This site on a DUF4249 family protein from Bacteroidota posed a mixed chemical problem: an acidic strand offered backbone hydrogen bonds, while the adjoining loops presented both nonpolar and charged side chains. The binder was a 115-residue nanobody, numbered sequentially along its chain. All structures and binding effects described here were predicted by a model, and none was measured.

Target sequence: MEKVFKYLTYILLLTLVFNACKKQETYPIIPEIKLEGYLRLYNSNLNVYDRGVLKISFTDGDGDIGLRQEETEPPYDYNFYISYFEIQNGDTIRVYPTITDPATGDIDTLTFDQRIPMLTPLGSIKSIEGEIEDTLQAYNFNSTFDTIMYEAYIVDRAFHKSNTVVTPLIIRK

Starting nanobody: EVQLVESGGGLVQAGESLRLSCAASGSDFSNLEMGWYRQPPGKQREGVAAIDSHVSKIYAESVKGRFAISKANAKNTVYLQMNSLRPEDTAVYYCKVSSNNGDYWGQGTQVTVSS

A model of the two together, with the target as the first chain:
């Protein structure tokens, strides 16, 4: 009886230590995201899936994830970072598609980075939960590879980076 | 001068749908963030949905899957399609346009959802 009580006391003390350690992880709230899906959008004029809707859910307990309209310069120019990949001969290759201005011949690199619209409640900054939908260009005229993938993360206004989500492989033809 | 005109509110039964419209005038708003907020009875104004110029959209958790925001740039109009309405969606709904000179708000439209 005395030994059993001693072991229960040890178990209780260990539980308190574990709870104390987990309590000490009260971080600045880091945004978290989860992939909800990707919906291909068909272009009947091109006979390809040239766009898609990326859906992610998010939580942000302490920060504001939206950008203000007047914030157009780094580091506040974007807060939704999206990387484009093609499957090329079995390898996942990050690709930076380009466009050429037909009038000038200038070549620009296309990026997929976006701005999350502001939805912060009036009067105070507090926890928000919700869903972000973003329509992505999914077609690269300079590529013969039809399977693509995206990686994405968000950054809050305190520059906390979320976890990264990865889409399934997407067939665009 | 920026003017915002909201329409489409009213009284409906739970489970029904409404479509809110907000027409903006006074300048070209095609490149501006537009959205919807609501103020439930006795509560602070809260965000519902917003859309930017590039069709990025954000929804509050309480309305995801039920509400859809869209924008008609040729009409400088933002819409809120509200499906599967619930009594807790009862609120004054406000259109918002964000610009470099600050935020502009509509006067609000009442949505009342009865059991």
């Amino acid at each position: 009886m005395e030994k059993v009580f001693k072991y229960l006391t040890y178990i209780l003390l260990l539980t308190l230590v574990f709870n104390a350690c987990k309590k000490q992880e009260t971080y600045p709230i880091i945004p978290e995201i989860k992939l909800e899906g990707y919906l291909r959008l068909y272009n009947s004029n091109l006979n390809v899936y040239d766009r898609g809707v990326l859906k992610i859910s998010f939580t942000d307990g302490d920060g504001d994830i939206g950008l203000r309209q007047e914030e157009t310069e780094p580091p506040y120019d974007y807060n939704f970072y999206i990387s484009y990949f093609e499957i090329q001969n079995g390898d996942t290759i990050r690709v930076y598609p380009t466009i050429t201005d037909p009038a000038t011949g200038d070549i620009d690199t296309l990026t997929f980075d976006q701005r999350i619209p502001m939805l912060t409640p009036l009067g105070s900054i507090k926890s928000i939960e919700g869903e972000i939908e973003d329509t992505l260009q999914a077609y690269n005229f300079n590529s013969t590879f039809d399977t693509i993938m995206y990686e994405a993360y968000i950054v809050d206004r305190a520059f906390h980076k979320s976890n990264t989500v990865v889409t399934p492989l997407i067939i665009r033809k | 001068e920026v003017q915002l005109v909201e329409s489409g509110g009213g009284l409906v039964q739970a489970g029904e749908s409404l479509r809110l419209s907000c027409a903006a005038s006074g300048s070209d708003f095609s490149n501006l963030e537009m959205g919807w907020y609501r103020q439930p009875p006795g509560k602070q104004r809260e965000g519902v949905a917003a859309i930017d110029s590039h069709v990025s959209k954000i929804y509050a958790e309480s309305v995801k899957g039920r509400f859809a925001i869209s924008k008609a740039n040729a009409k400088n109009t933002v819409y809120l399609q509200m499906n599967s309405l619930r009594p807790e969606d009862t609120a004054v709904y406000y259109c918002k346009v964000s610009s470099n000179n600050g935020d502009y708000w509509g006067q609000g439209t009442q949505v009342t959802v009865s059991s």

Initially, the binder's CDR2 and adjacent framework paired with the backbone of target Glu129, Glu131 and Glu133, while binder Ile58 lay against target Phe58, Pro117, Leu119 and Ile132. CDR1 and CDR3 met the target loop carrying Gln69 and Glu70. Every swap below was in the binder, and each mutant was built on and compared with the best design so far.

The first mutant was Glu33→Tyr, in CDR1. The glutamate contacted target Pro117 and Met118 and hydrogen-bonded through its backbone to Gln69. The score was essentially unchanged, and the starting design was retained. Tyrosine kept the Gln69 bond and exchanged the Met118 contacts for packing against Arg68 and a hydrogen bond to Arg115, apparently an even trade.

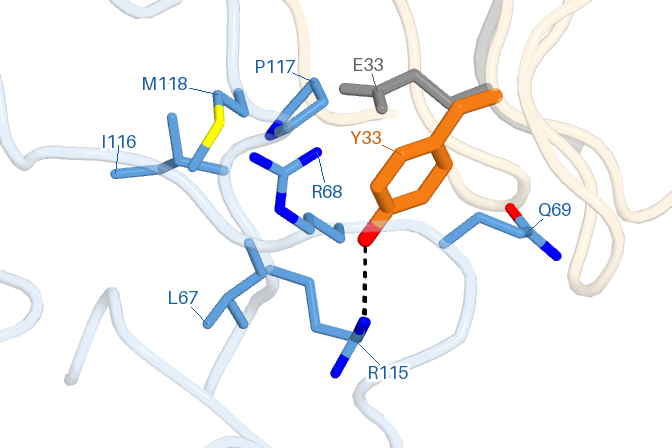
Glu33→Tyr is shown near target Gln69, Arg115, Pro117 and Met118, with the old side chain gray, the new one orange and the target blue. The close-ups each come from a single predicted structure, whose polar contacts are dashed; the text goes by what most predictions agree on, which may be fewer bonds.

Val55→Gly removed a CDR2 side chain that rested on target Thr135. This mutant was superior by the score and became the best design so far. Glycine only grazed target Glu133 and Asp134, but binder Lys57 gained a salt bridge to Glu133 and Ala50 met Pro117, while some framework contacts were lost. Glycine's flexibility may have helped CDR2 settle against the strand.

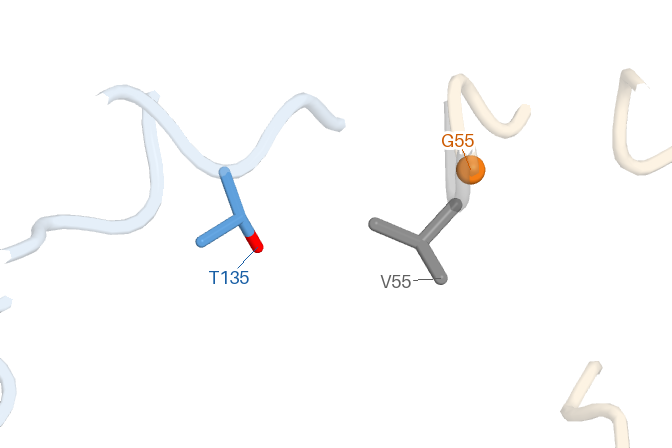
Val55→Gly is shown beside target Thr135.

Leu32→Met/Asn100→Ser altered a CDR1 residue that brushed target Gln69 and a CDR3 residue that lay against Glu70. The pair was computed to be neutral and was set aside. Both new side chains made only marginal contact with Gln69, suggesting that little depended on them.

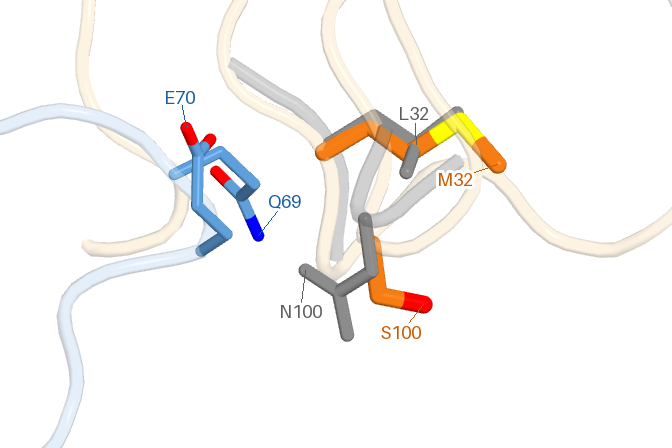
Leu32→Met/Asn100→Ser is shown with target Gln69 and Glu70.

In CDR2, Ile51→Trp enlarged a residue that had scarcely reached target Pro117. The swap was computed to be strongly unfavorable and was discarded. Tryptophan was equally remote from the target, and nearby binder residues actually gained contacts, so the interface did not explain the result. Position 51 usually faces into a nanobody's core, where a large ring may have strained the fold.

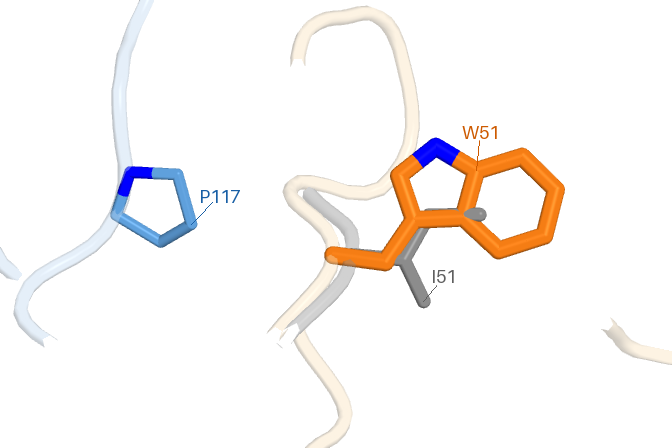
Ile51→Trp is shown with target Pro117.

Leu32→Tyr placed an aromatic ring where leucine had lightly touched target Gln69. The mutant was neither superior nor inferior by the score and was not kept. Tyrosine remained peripheral, which probably explained the tolerance, and new contacts between binder Tyr37 and target Leu119 brought no evident benefit.

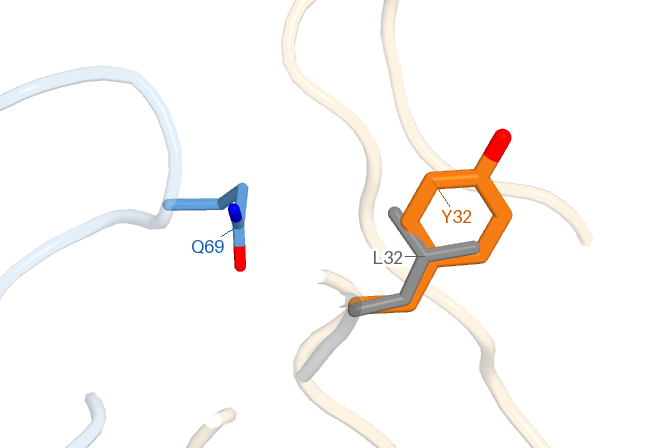
Leu32→Tyr is shown next to target Gln69.

Lys57→Arg changed a CDR2 residue that held target Glu133 by both backbone pairing and a salt bridge. The computed effect was negligible, so lysine stayed. Arginine preserved both interactions and added a hydrogen bond to Thr135. Either long, positive side chain appeared to suit this acidic strand.

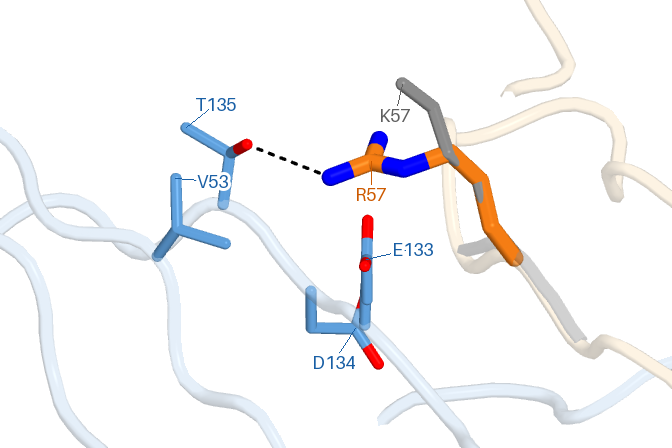
Lys57→Arg is shown with target Glu133, Asp134 and Thr135.

Ser99→Thr added a methyl group to a CDR3 residue on the fringe of target Gln69 and Glu70. It scored level with the best design so far and was dropped. Threonine made the same faint contacts, so the methyl presumably found nothing to pack against.

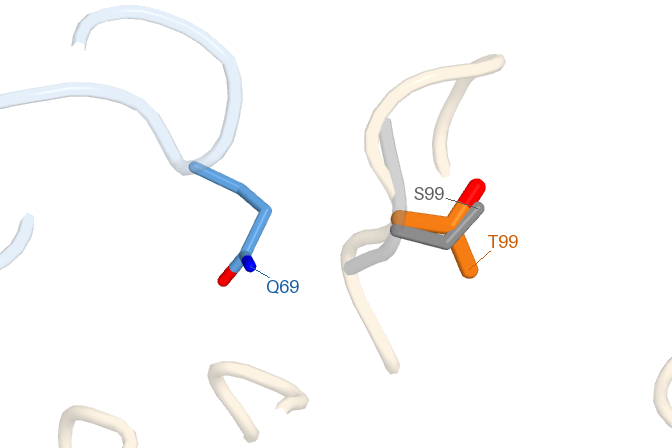
Ser99→Thr is shown near target Gln69.

Ser56→Tyr/Tyr59→Thr combined two CDR2 swaps. Ser56 hydrogen-bonded to target Gln114 and Asp134, and Tyr59 paired with the backbone of Glu131. By the score, the mutant was far inferior, and it was rejected. The model could not place it reliably on the target. A rigid ring at position 56 may have crowded the strand, or removing the ring at 59 may have weakened support for the pairing, but the swaps were not tested separately.

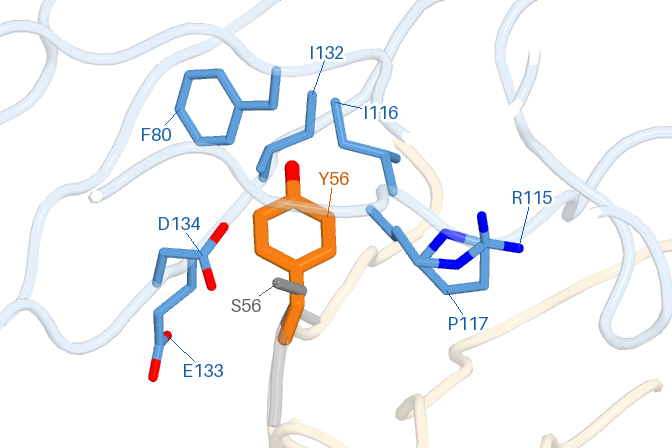
Ser56→Tyr is overlaid on the earlier design's pose, near target Phe80, Pro117, Ile132 and Asp134.

Ala50→Asp/Lys57→Gly replaced a CDR2 methyl group lying on target Pro117 and the lysine that engaged Glu133. The combination was computed to be highly unfavorable and was abandoned. No dependable binding arrangement emerged. Aspartate would have put a charge against a nonpolar surface, while glycine would have removed the salt bridge and loosened the paired backbone. Either or both could have been responsible.

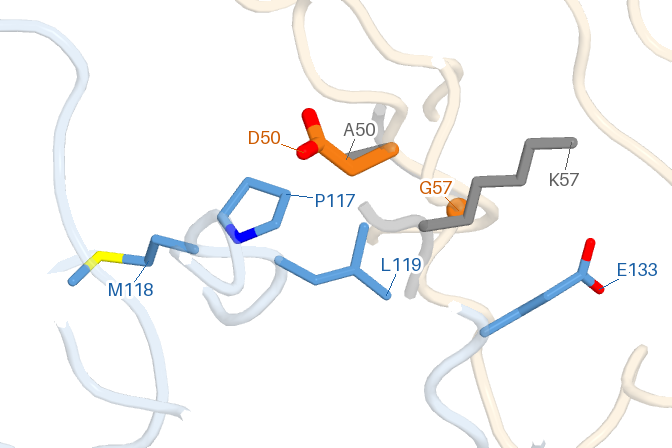
Ala50→Asp/Lys57→Gly is overlaid on the earlier design's pose, with target Pro117, Met118, Leu119 and Glu133.

Asn31→Ile made a CDR1 position nonpolar where asparagine had hydrogen-bonded through its backbone to target Gln69. The result was inferior by the score, and asparagine was retained. Isoleucine had no persistent target contact, binder Glu33 changed how it bonded to Gln69, and Ala50 and Ile58 lost contact with target Pro117 and Ile116, respectively. An exposed hydrophobic group may have shifted the loop in this background.

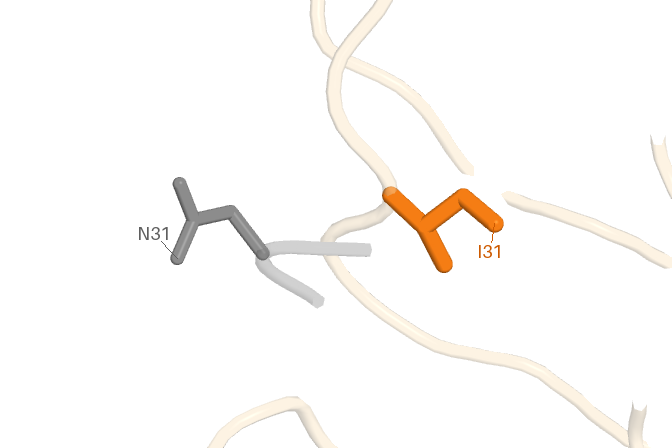
Asn31→Ile is shown with the earlier binder overlaid on the new pose and no target residue close enough to draw.

Asn31→Thr put a small polar residue at the same position, again replacing the asparagine bonded to target Gln69. The score hardly moved, and the swap was not adopted. Threonine also lost the hydrogen bond and only skimmed Gln69, so loss of that bond alone seemed insufficient to explain the isoleucine result.

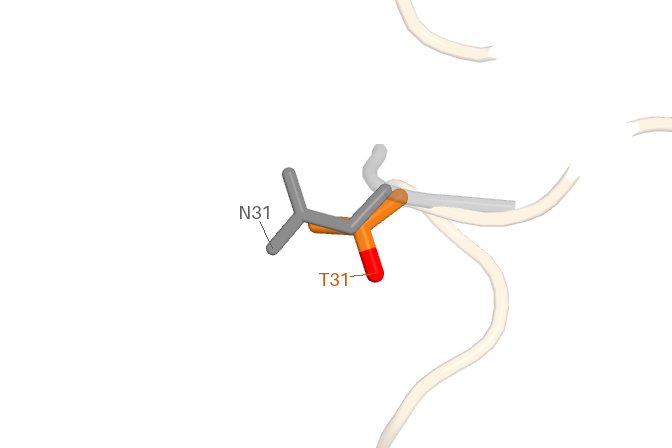
Asn31→Thr is shown with no target residue close enough to draw.

Ser56→Leu/Ser98→Asp replaced the CDR2 serine bonded to target Gln114 and Asp134, together with a CDR3 serine that barely reached Gln69. The pair was computed to be favorable and became the best design so far, retaining Gly55. Leu56 packed against target Phe80, Gln114, Ile132 and Asp134. Asp98 lay against Arg68 and Gln69 and hydrogen-bonded to the Gln69 backbone, despite the like charge of nearby Glu70. Binder Tyr37 gained contacts with target Leu119 and Thr120, whereas Lys57 lost its salt bridge. Nonpolar burial by leucine and polar anchoring by aspartate were both plausible causes, and neither was isolated.

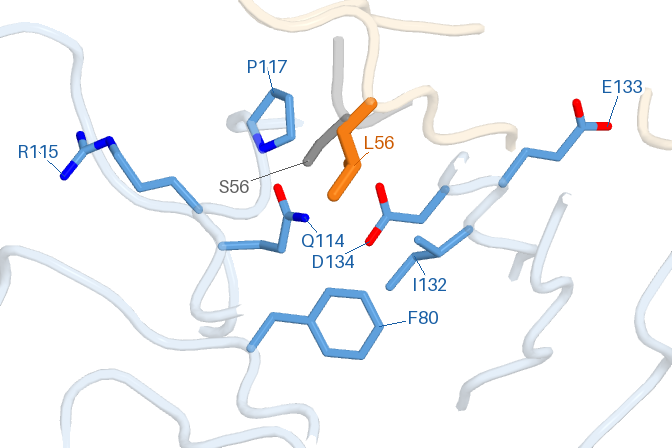
Ser56→Leu is shown among target Phe80, Gln114, Ile132 and Asp134.

Asn31→Ile/Asn100→Arg replaced the CDR1 asparagine bonded to target Gln69 and a CDR3 asparagine now at the margin of Gln69 and Glu70. No appreciable change was computed, and neither swap was carried forward. Isoleucine again lacked a steady contact, and arginine formed no salt bridge to Glu70. The earlier cost of isoleucine may have been masked by arginine or by the new background, but the contacts did not settle this.

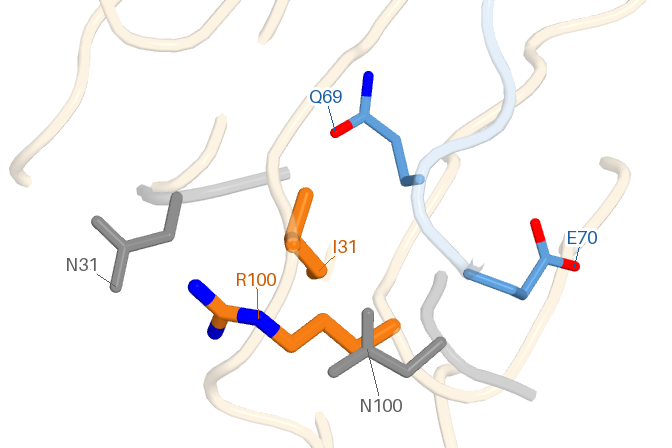
Asn31→Ile/Asn100→Arg is shown with target Gln69 and Glu70.

Glu33→Asp shortened the CDR1 side chain that lay on target Pro117 and whose backbone bonded to Gln69. The two designs were comparable by the score, so glutamate remained. Aspartate kept both interactions. As with tyrosine, the backbone bond survived, suggesting that side-chain identity mattered little here.

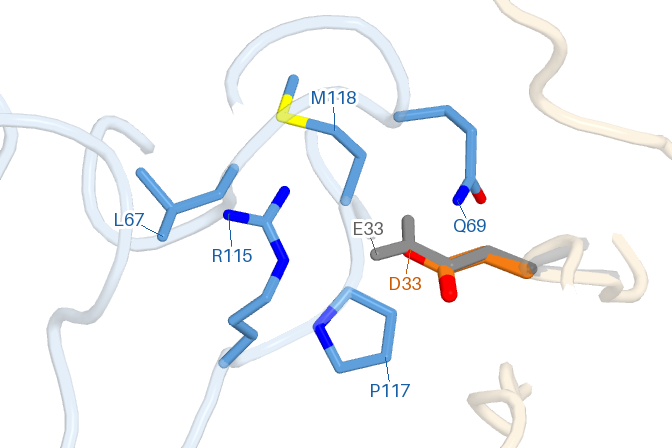
Glu33→Asp is shown near target Gln69, Pro117 and Met118.

Ile51→Val trimmed the CDR2 residue that had only slight contact with target Pro117. The swap was computed to be neutral and was not retained. Valine made the same slight contact. Together with the tryptophan result, this suggested that the position accommodated compact aliphatic residues but had little room for a large ring.

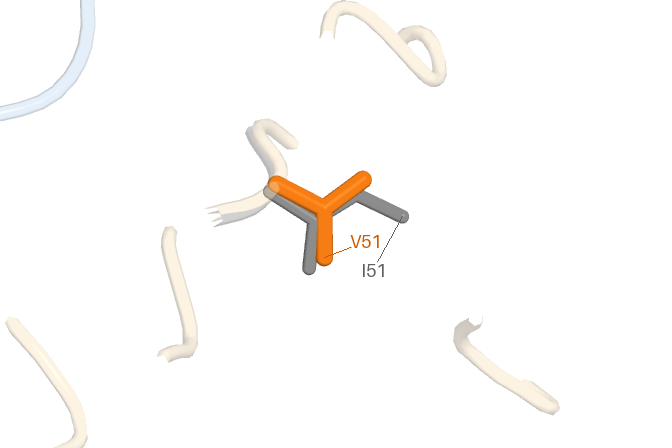
Ile51→Val is shown with no target residue close enough to draw.

The best design overall carried Val55→Gly/Ser56→Leu/Ser98→Asp. It was far superior to the starting nanobody by the score, and its interface was predicted with confidence.

Final nanobody: EVQLVESGGGLVQAGESLRLSCAASGSDFSNLEMGWYRQPPGKQREGVAAIDSHGLKIYAESVKGRFAISKANAKNTVYLQMNSLRPEDTAVYYCKVDSNNGDYWGQGTQVTVSS

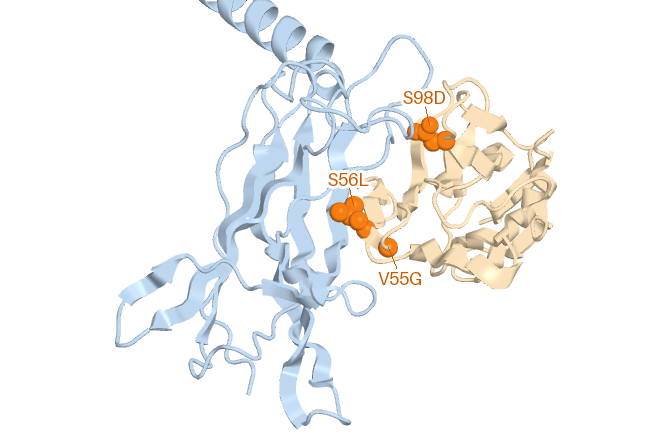
The final complex is shown with the target pale blue, the binder pale orange and the side chains that differ from the start as orange spheres.

Overall, the predictions favored a binder whose backbone at positions 57, 59 and 61 paired with target Glu133, Glu131 and Glu129, with glycine at binder position 55. Lysine and arginine were equivalent at 57, although the salt bridge there appeared dispensable. Binder Ala50, Leu56 and Ile58 supplied aliphatic side chains to the patch around target Phe58, Phe80, Pro117, Leu119 and Ile132. Binder Asp98 and Asp103 provided acidic groups near target Arg68, while the binder backbone at 31 and 33 held Gln69. Leu56 and Asp98 were supported only as a pair. Framework residues Tyr37, Gln44, Arg45 and Trp105, which were never varied, covered the target loop around Leu122.

Binder positions 32, 33, 99 and 100 tolerated the swaps tried without predicted gain, and asparagine or threonine was a safer choice than isoleucine at 31. The predictions argued most strongly against tryptophan at 51 and against the combinations Ser56→Tyr/Tyr59→Thr and Ala50→Asp/Lys57→Gly, all in or beside the CDR2 segment that met the target strand.